# Nanobody design review: a bacterial GCN5-related N-acetyltransferase

The target is a bacterial GCN5-related N-acetyltransferase.

Target sequence: MLPTIRKATTGDISQIVDFQMNMALETERLELNRDILTAGVTNVLTGDRGASYYMAEIEGTLAGMLMITLEWSDWRNGWVWWIQSVYTRPEFRGKGLYKMLYSHIVNLAEKSEEVSGIRLYVDKTNTSAQKVYKTLGMNGDHYLVYEWMKG

Starting nanobody, numbered sequentially rather than by an antibody scheme: QVQLVESGGGLVQAGGSLRLSCAASGRTRYIYIIGWFRQAPGKEREIVGAIWVRVGITYYADSVRGRVTISRDYAQNTVYLQMNSLKPEDTAVYYCAALLDFEGTTIDNLSAYDYWGQGTQVTVSS

Backbone model:
């Protein structure tokens, strides 16, 4: 079972949309609007939205993904990369794919002098994910996240 | 620049065990994967296994699955290959290699590995 990791291209739009739809249903019990989502994914892949997707494949079959978005930190004179939209297809779970994707992102960040760090959100009730991030050296003790969403 | 030095090779009887070490120095923070490869006389170099050094995920070739374990001492920049139940067909020069950029490649692609050790001989006698 040979994994590969690569940056997404426009040829991945439909699969990314499917992954996002499945993720939202599984984690939020939310059915996303496919037309809005397709436009959003297309804008990431064809425009300058400060975002990227990375795809994991197992022997040529797309198995999972994550999304990176950018935050400028004036305190650090550098970018902070946010890991978002993490999804692994059910049949490929339990094989370390997320850790491989995470490791890839950290390696890219380490090589970039303009990147100061990595952040992510995790659901307060998802204690298994919190344990994983702690063992990977991430600190979850600094902040609470509050949101106000238009609309 | 990264330097890799293998050690721990030698002569061992069939059924025995051996632990190889791969000590990394230089720009080790950029290493994404350490792979173990072997090359038997008259054969092409082939992957034995690999480790994603930051996260400890391992891969093993089918020919050695169940008989080898790769582990790491991340603080000491050292990766180990523990080989058990050794067979004469395991006789080969064993190499460790460092992969710094995994995008668009596979773990067994020799040309993707940026740095190689000099190799250590393992000889398994019957």
């Amino acid at each position: 079972m040979l994994p590969t990791i690569r940056k997404a291209t426009t040829g991945d739009i439909s699969q990314i949309v499917d992954f996002q739809m499945n993720m939202a249903l599984e984690t939020e019990r939310l059915e996303l609007n496919r037309d809005i989502l397709t436009a959003g994914v297309t804008n990431v892949l064809t425009g300058d939205r400060g975002a990227s997707y990375y795809m994991a494949e197992i022997e040529g079959t797309l198995a999972g993904m994550l999304m990176i978005t950018l935050e400028w930190s004036d305190w650090r004179n550098g970018w902070v990369w946010w890991i978002q939209s993490v999804y692994t297809r059910p049949e490929f779970r339990g094989k370390g794919l997320y850790k491989m994707l995470y490791s890839h992102i950290v390696n890219l960040a380490e090589k970039s002098e303009e990147v100061s760090g990595i952040r992510l959100y995790v659901d307060k009730t998802n204690t298994s994910a919190q344990k994983v991030y702690k063992t990977l050296g991430m600190n979850g003790d600094h902040y609470l996240v509050y949101e106000w969403m238009k609309g | 620049q990264v330097q890799l030095v293998e050690s721990g090779g030698g002569l061992v009887q069939a059924g025995g065990s051996l632990r190889l070490s791969c000590a990394a120095s230089g720009r080790t923070r950029y290493i994404y994967i350490i792979g173990w490869f072997r090359q038997a006389p008259g054969k092409e170099r082939e992957i034995v296994g690999a480790i994603w050094v930051r996260v400890g995920i391992t891969y093993y070739a089918d020919s050695v699955r169940g008989r080898v374990t790769i582990s790491r001492d991340y603080a000491q920049n050292t990766v180990y290959l523990q080989m058990n139940s050794l067979k004469p067909e395991d006789t080969a020069v064993y190499y460790c290699a460092a992969l710094l950029d995994f995008e668009g490649t596979t773990i067994d692609n020799l040309s993707a590995y940026d740095y190689w050790g000099q190799g250590t001989q393992v000889t398994v006698s019957s």

All structures and binding outcomes here are computed predictions, and none comes from an experiment.

## Phenylalanine in place of Tyr30, leucine in place of Phe102

Predicted binding for the Phe30/Leu102 mutant shows a gain over the starting design, and it becomes the baseline. In CDR1, Phe30 keeps the backbone hydrogen bond to target Asn107 and the contact with target Glu110, and adds Lys111 on the same helix. In CDR3, Leu102 retains only Ile5 of the target's Pro3 to Ile5 stretch. Binder Arg54 also gains contact with target Ser103. Either swap could account for the improvement.

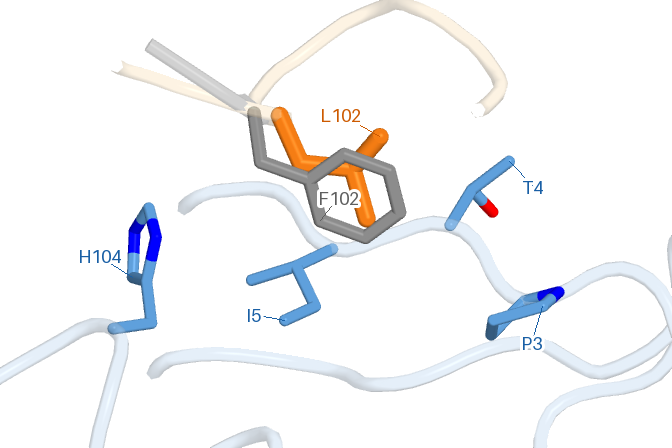
Leucine in place of Phe102 beside target Pro3, Thr4, Ile5 and His104, with the old side chain gray, the new one orange and target residues blue. Throughout, dashed lines are the polar contacts of just the one model drawn; some don't hold up in repeat predictions, and the text doesn't count them.

## Phenylalanine in place of both Trp52 and Arg54

With Phe52 and Phe54 in CDR2, the modelled complex is less stable, so the baseline stands. Position 52 keeps target Met100 but trades Pro3 for Ser103. Phe54 lies against target Val106, Asn107 and Glu110, but cannot make arginine's hydrogen bond to Asn107. CDR1 rearranges too: new hydrogen bonds form, but binder Arg29 loses its salt bridge to target Glu110, and binder Phe30 its backbone bond to Asn107. These losses may outweigh the new contacts.

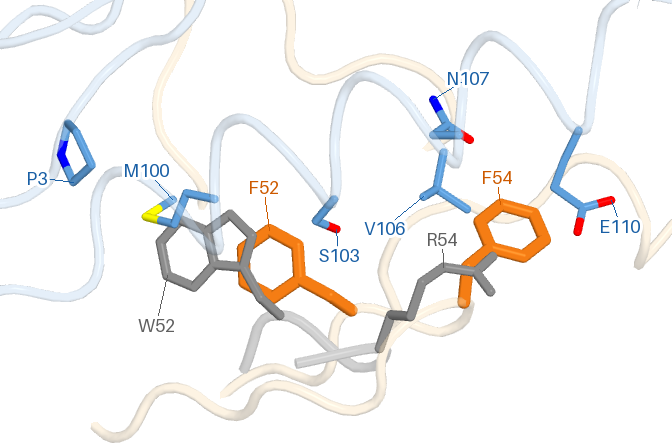
Phenylalanine in place of Trp52 and Arg54, with target Pro3, Met100, Asn107 and Glu110.

## Valine in place of Asp101, aspartate in place of Glu103

Predicted affinity for the Val101/Asp103 mutant goes up, and both swaps join the baseline. Binder Asp101 only grazes the target helix, whereas valine settles against its Leu108 and Lys111, plausibly because a nonpolar side chain suits leucine and the hydrocarbon stem of lysine. The shorter Asp103 gives up glutamate's packing with target Arg6 and hydrogen bond to the Lys7 backbone, so those appear dispensable. Target Thr4 exchanges a contact with binder Thr106 for a bond to the Thr105 backbone.

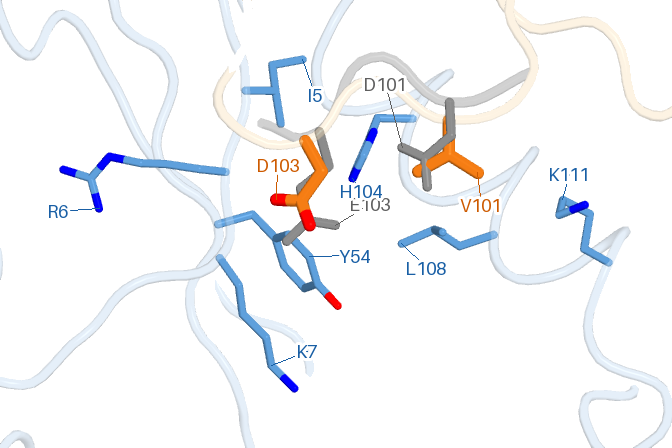
Valine in place of Asp101 and aspartate in place of Glu103, with target Arg6, Lys7, Leu108 and Lys111.

## Serine in place of Tyr32, aspartate in place of Ile57

For the Ser32/Asp57 mutant, computed binding shows a large loss, and neither swap is kept. In the baseline, Tyr32 bonds to the backbone of target Met100 and covers Ser103, His104 and Asn107, while binder Ile57 rests on target Gly96, Lys99 and Met100. The mutant cannot be placed reliably. Removing a ring and bringing a charge to a largely nonpolar contact could both be costly.

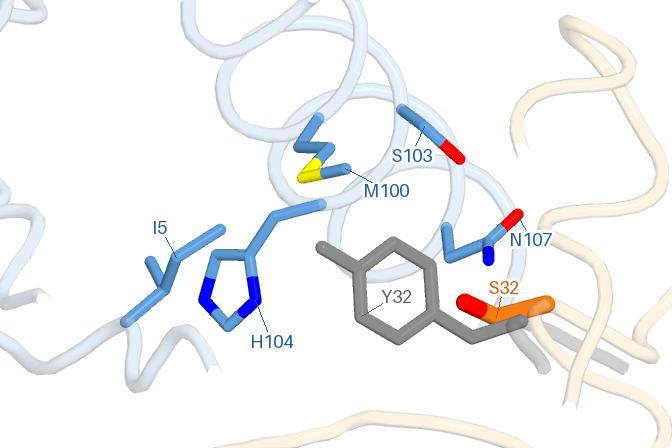
Serine in place of Tyr32, with target Met100, Ser103, His104 and Asn107.

## Lysine in place of Tyr32, alanine in place of Tyr59

Following the swaps to Lys32 and Ala59, the predicted complex is far less stable, and the baseline holds. No dependable binding geometry emerges. Lysine presumably fits poorly where Tyr32 lies along the target helix, and alanine is probably too short to replace Tyr59 against target Met1 and Leu2.

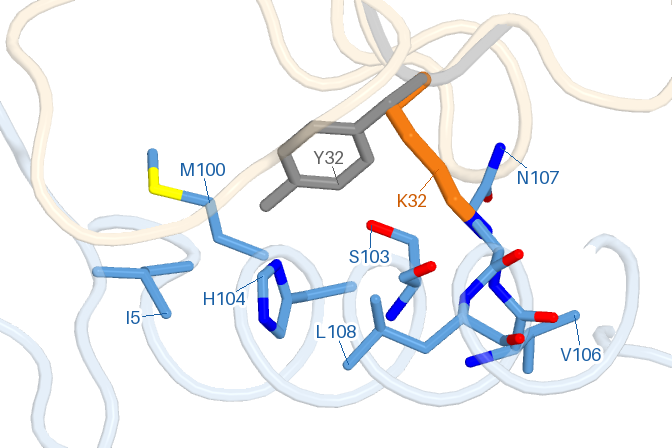
Lysine in place of Tyr32, laid onto the baseline pose near target Met100, Ser103, His104 and Asn107.

## Isoleucine in place of Tyr32, phenylalanine in place of both Trp52 and Arg54

Predicted affinity for the Ile32/Phe52/Phe54 mutant rises, making it the baseline, and the binder shifts on the target. Ile32 lacks tyrosine's hydrogen bond but fits against target Met100, Ser103 and His104. Phe52 meets target Leu2 and Pro3, where tryptophan meets Pro3 and Met100. Position 54 leaves target Val106 and Asn107 to cover Gly96, Lys99, Met100 and Ser103, a plausible seat for a flat ring. Binder Arg27 takes over the salt bridge to target Glu110, while binder Arg29 turns to target Leu136.

The same phenylalanines lose ground when tried alongside Tyr32, so the smaller isoleucine may permit the shift. That is an inference, since the two backgrounds also differ at binder positions 101 and 103.

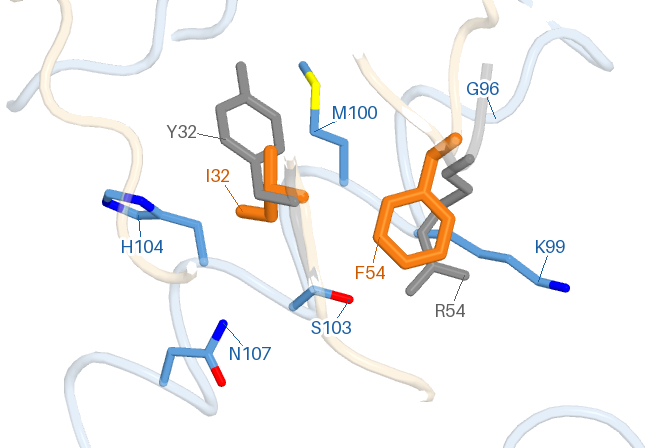
Isoleucine in place of Tyr32 and phenylalanine in place of Arg54, with the old binder laid onto the new pose near target Gly96, Lys99, Met100 and Ser103.

## Aspartate in place of Leu102, glutamate in place of Ile107

Modelled binding for the Asp102/Glu107 mutant falls far below the baseline, and the swaps are dropped. Binder Leu102 normally lies on target Thr4 and Ile5, with a backbone bond to His104, and binder Ile107 covers target Leu2. The mutant has no trustworthy pose, but carboxylates would likely pay heavily to shed water against this mostly nonpolar segment.

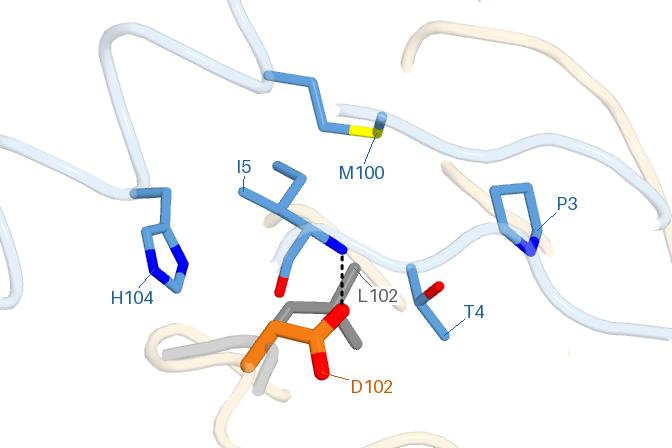
Aspartate in place of Leu102, with target Thr4, Ile5 and His104.

## Tyrosine in place of Phe30, tryptophan in place of Phe52

With Tyr30 and Trp52 restored, the computed complex is less stable, so both phenylalanines stay. Tyr30 adds a hydrogen bond to the backbone of target Leu136, and Trp52 adds one to that of target Pro3. However, position 30 loses target Tyr102, and binder Phe54 loses target Gly96. The added bonds apparently do not repay the disturbed packing.

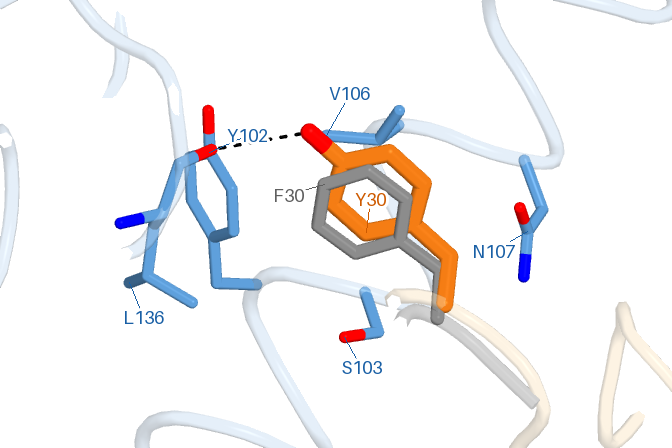
Tyrosine in place of Phe30, with target Tyr102, Val106 and Leu136.

## Leucine in place of both Phe30 and Gly104

Predicted affinity for the Leu30/Leu104 mutant drops sharply, leaving the baseline unchanged. Leu30 keeps target Val106 and the backbone bond to Asn107, but loses the ring's contacts with Tyr102 and Ser103. Binder Gly104 only skims target Thr4 and Ile5, and leucine there finds no lasting partner. Lost aromatic packing may be responsible, as may reduced freedom in the CDR3 loop.

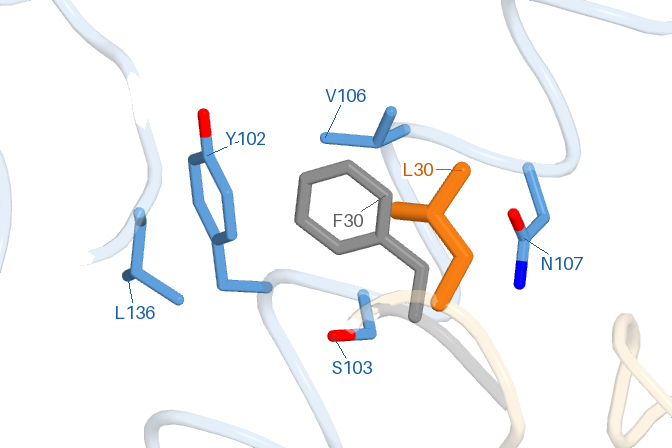
Leucine in place of Phe30, with target Tyr102, Ser103 and Val106.

## Asparagine in place of Phe54, threonine in place of Ile57

The Asn54/Thr57 mutant shows a large loss in predicted binding and is set aside. Its position on the target is uncertain. Both swaps put smaller, more polar side chains at packing sites: Phe54 covers target Gly96, Lys99, Met100 and Ser103, and Ile57 meets target Pro3. CDR2 probably needs nonpolar bulk here.

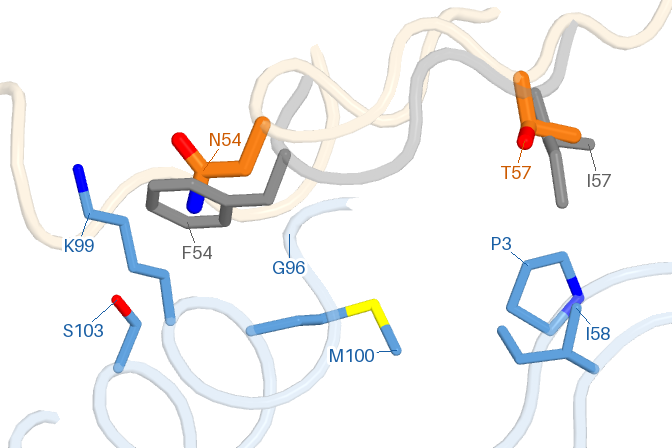
Asparagine in place of Phe54 and threonine in place of Ile57, laid onto the baseline pose near target Pro3, Gly96, Lys99 and Met100.

## Glycine in place of Tyr59, phenylalanine in place of Asp103

Following the swaps to Gly59 and Phe103, the modelled complex is less stable, and the baseline remains. Phe103 reaches target Arg6, Tyr54 and His104, where aspartate makes little contact. Gly59, however, all but releases target Leu2, although binder Thr105 now touches it. Losing the tyrosine's cover, or loosening the backbone with glycine, may mask any benefit from the new ring.

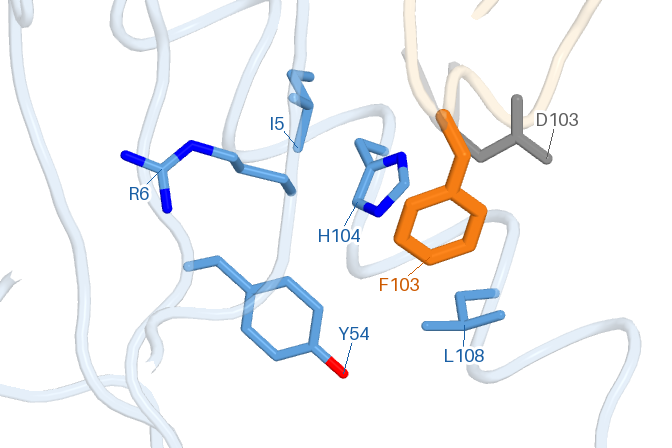
Phenylalanine in place of Asp103, with target Arg6, Tyr54 and His104.

## Leucine in place of Phe30, threonine in place of Gly104

Expected affinity for the Leu30/Thr104 mutant goes down steeply, and neither swap is retained. Leu30 holds target Ser103 this time, along with Val106 and Asn107, but again misses Tyr102. Binder Thr104 makes no persistent contact. The repeated loss points toward the ring at position 30, though both Leu30 mutants also replace Gly104.

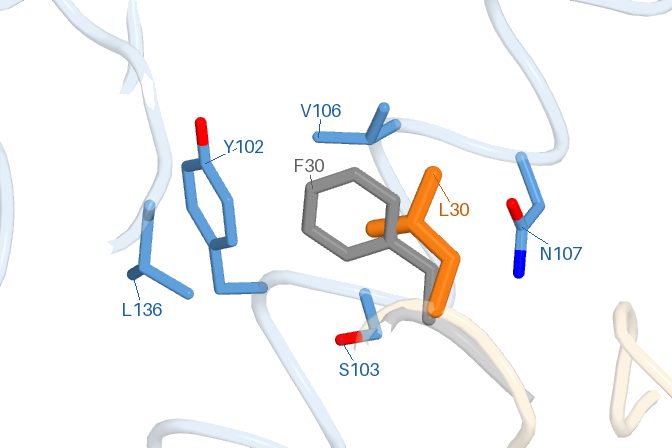
Leucine in place of Phe30, with target Tyr102, Ser103, Val106 and Asn107.

## Leucine in place of Val55, proline in place of Gly104

Computed binding for the Leu55/Pro104 mutant is roughly at parity with the baseline, which is kept. Leu55 extends valine's contacts with target Gly96 and Met100 to Pro3, Ile58 and Leu97. Binder Pro104, like glycine, stays at the fringe near target Ile5. The contacts do not explain why broader packing brings no gain; the swaps may be neutral or may offset each other.

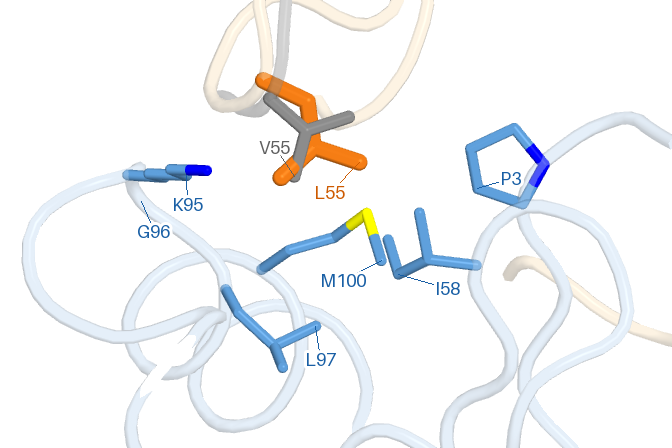
Leucine in place of Val55, with target Pro3, Ile58, Gly96, Leu97 and Met100.

## Proline in place of Val55, asparagine in place of Asp103

With Pro55 and Asn103, the predicted complex is much less stable, and the mutant is discarded. Position 55 leaves target Gly96 and Met100 for Pro3 and Lys95. Binder Ile32 and Phe54 also lose target Met100, and Phe54 loses target Ser103. Since Asn103 remains as peripheral as aspartate, the likelier cause is proline reshaping CDR2 and uncovering the methionine.

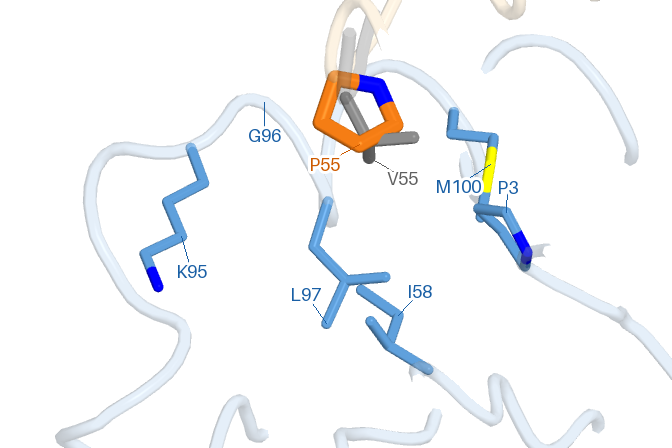
Proline in place of Val55, with target Pro3, Lys95, Gly96 and Met100.

## Leucine in place of Arg27, valine in place of Phe54

Predicted affinity for the Leu27/Val54 mutant falls a long way, so the baseline stands. No reliable pose is found. Leucine cannot form arginine's salt bridge with target Glu110, and valine, though nonpolar, is probably too small to span target Gly96 to Ser103 as the ring does. The two effects cannot be separated.

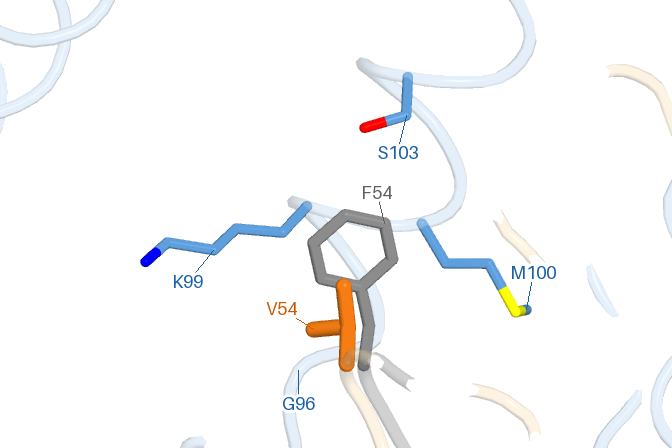
Valine in place of Phe54, laid onto the baseline pose near target Gly96, Lys99, Met100 and Ser103.

## Proline in place of Arg29, lysine in place of Leu102

For the Pro29/Lys102 mutant, modelled binding suffers a large loss, and the swaps are not kept. Pro29 makes a backbone bond to target Ser103, but forfeits arginine's packing with Leu136 and its bonds to the Thr135 and Leu136 backbone. Lys102 loses leucine's fit against target Thr4 and Ile5 and the bond to His104, perhaps because its charge prefers water. Binder Val55 also slips off target Gly96.

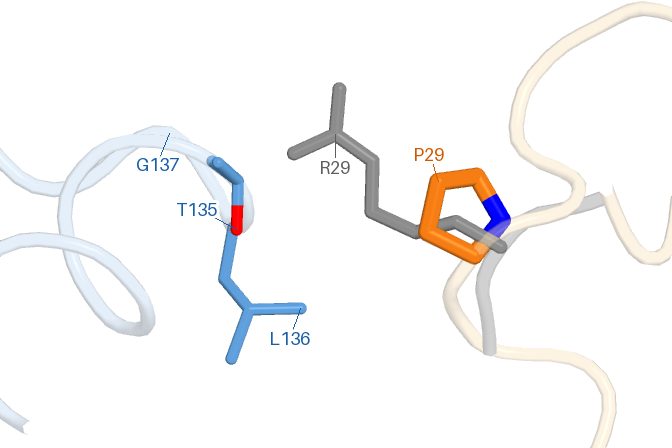
Proline in place of Arg29, with target Thr135, Leu136 and Gly137.

## Threonine in place of Ile32, isoleucine in place of Leu100

Following the swaps to Thr32 and Ile100, the computed complex is far less stable, and the baseline is retained. Thr32 gives up target Met100, Ser103 and His104 and merely brushes Asn107. Binder Phe54 and Val55 lose target Gly96, and binder Arg29 its packing with target Leu136. Binder Ile100 preserves leucine's contacts with target Asn107, so the smaller, polar threonine is the likelier cause.

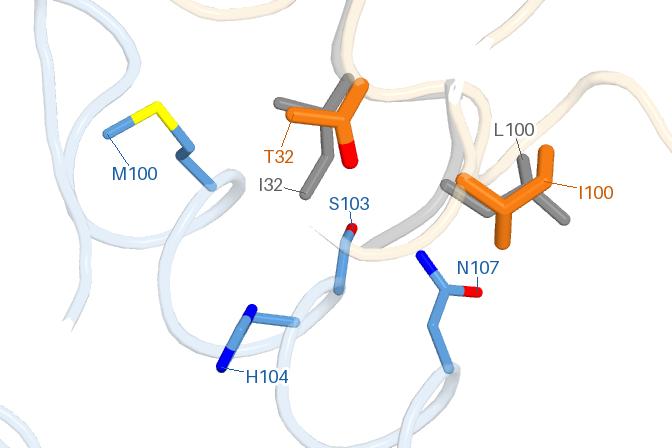
Threonine in place of Ile32 and isoleucine in place of Leu100, with target Met100, Ser103, His104 and Asn107.

## The resulting design and what the predictions favor

The best design is the baseline set by the Ile32/Phe52/Phe54 mutant, which also carries Phe30, Val101, Leu102 and Asp103. It is predicted to bind far better than the starting nanobody, with a confidently modelled interface.

Final sequence: QVQLVESGGGLVQAGGSLRLSCAASGRTRFIIIIGWFRQAPGKEREIVGAIFVFVGITYYADSVRGRVTISRDYAQNTVYLQMNSLKPEDTAVYYCAALLVLDGTTIDNLSAYDYWGQGTQVTVSS

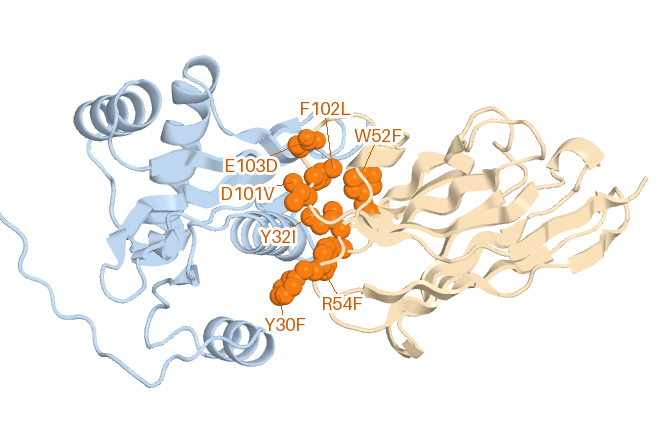
The final complex, with the target pale blue, the binder pale orange and side chains that differ from the start as orange spheres.

The predictions favor nonpolar cover along the target helix bearing Met100 and Ser103. On the binder, that means phenylalanine at 30 and 54, isoleucine at 32, valine or leucine at 55, and valine at 101. They also favor covering the target's Leu2 to Ile5 segment with binder Phe52, Ile57, Tyr59, Leu102 and Ile107.

Polar contacts frame this packing in the model. Binder Arg27 and Asp114 pair with target Glu110 and Lys111, respectively, and binder Arg29 bonds to the target backbone at Thr135 and Leu136. The binder backbone engages target Asn107 from positions 30 and 100, and His104 from position 102.

Because every mutant combines swaps, preferences at single positions remain inferences. The predictions disfavor charge at binder positions 32, 57, 102 and 107, small side chains at 32, 54 and 59, proline at 29 or 55, and leucine at 30 combined with a larger residue at 104. Above all, they favor preserving the close fit around target Met100 and Ser103 over adding hydrogen bonds or contacts at the edge.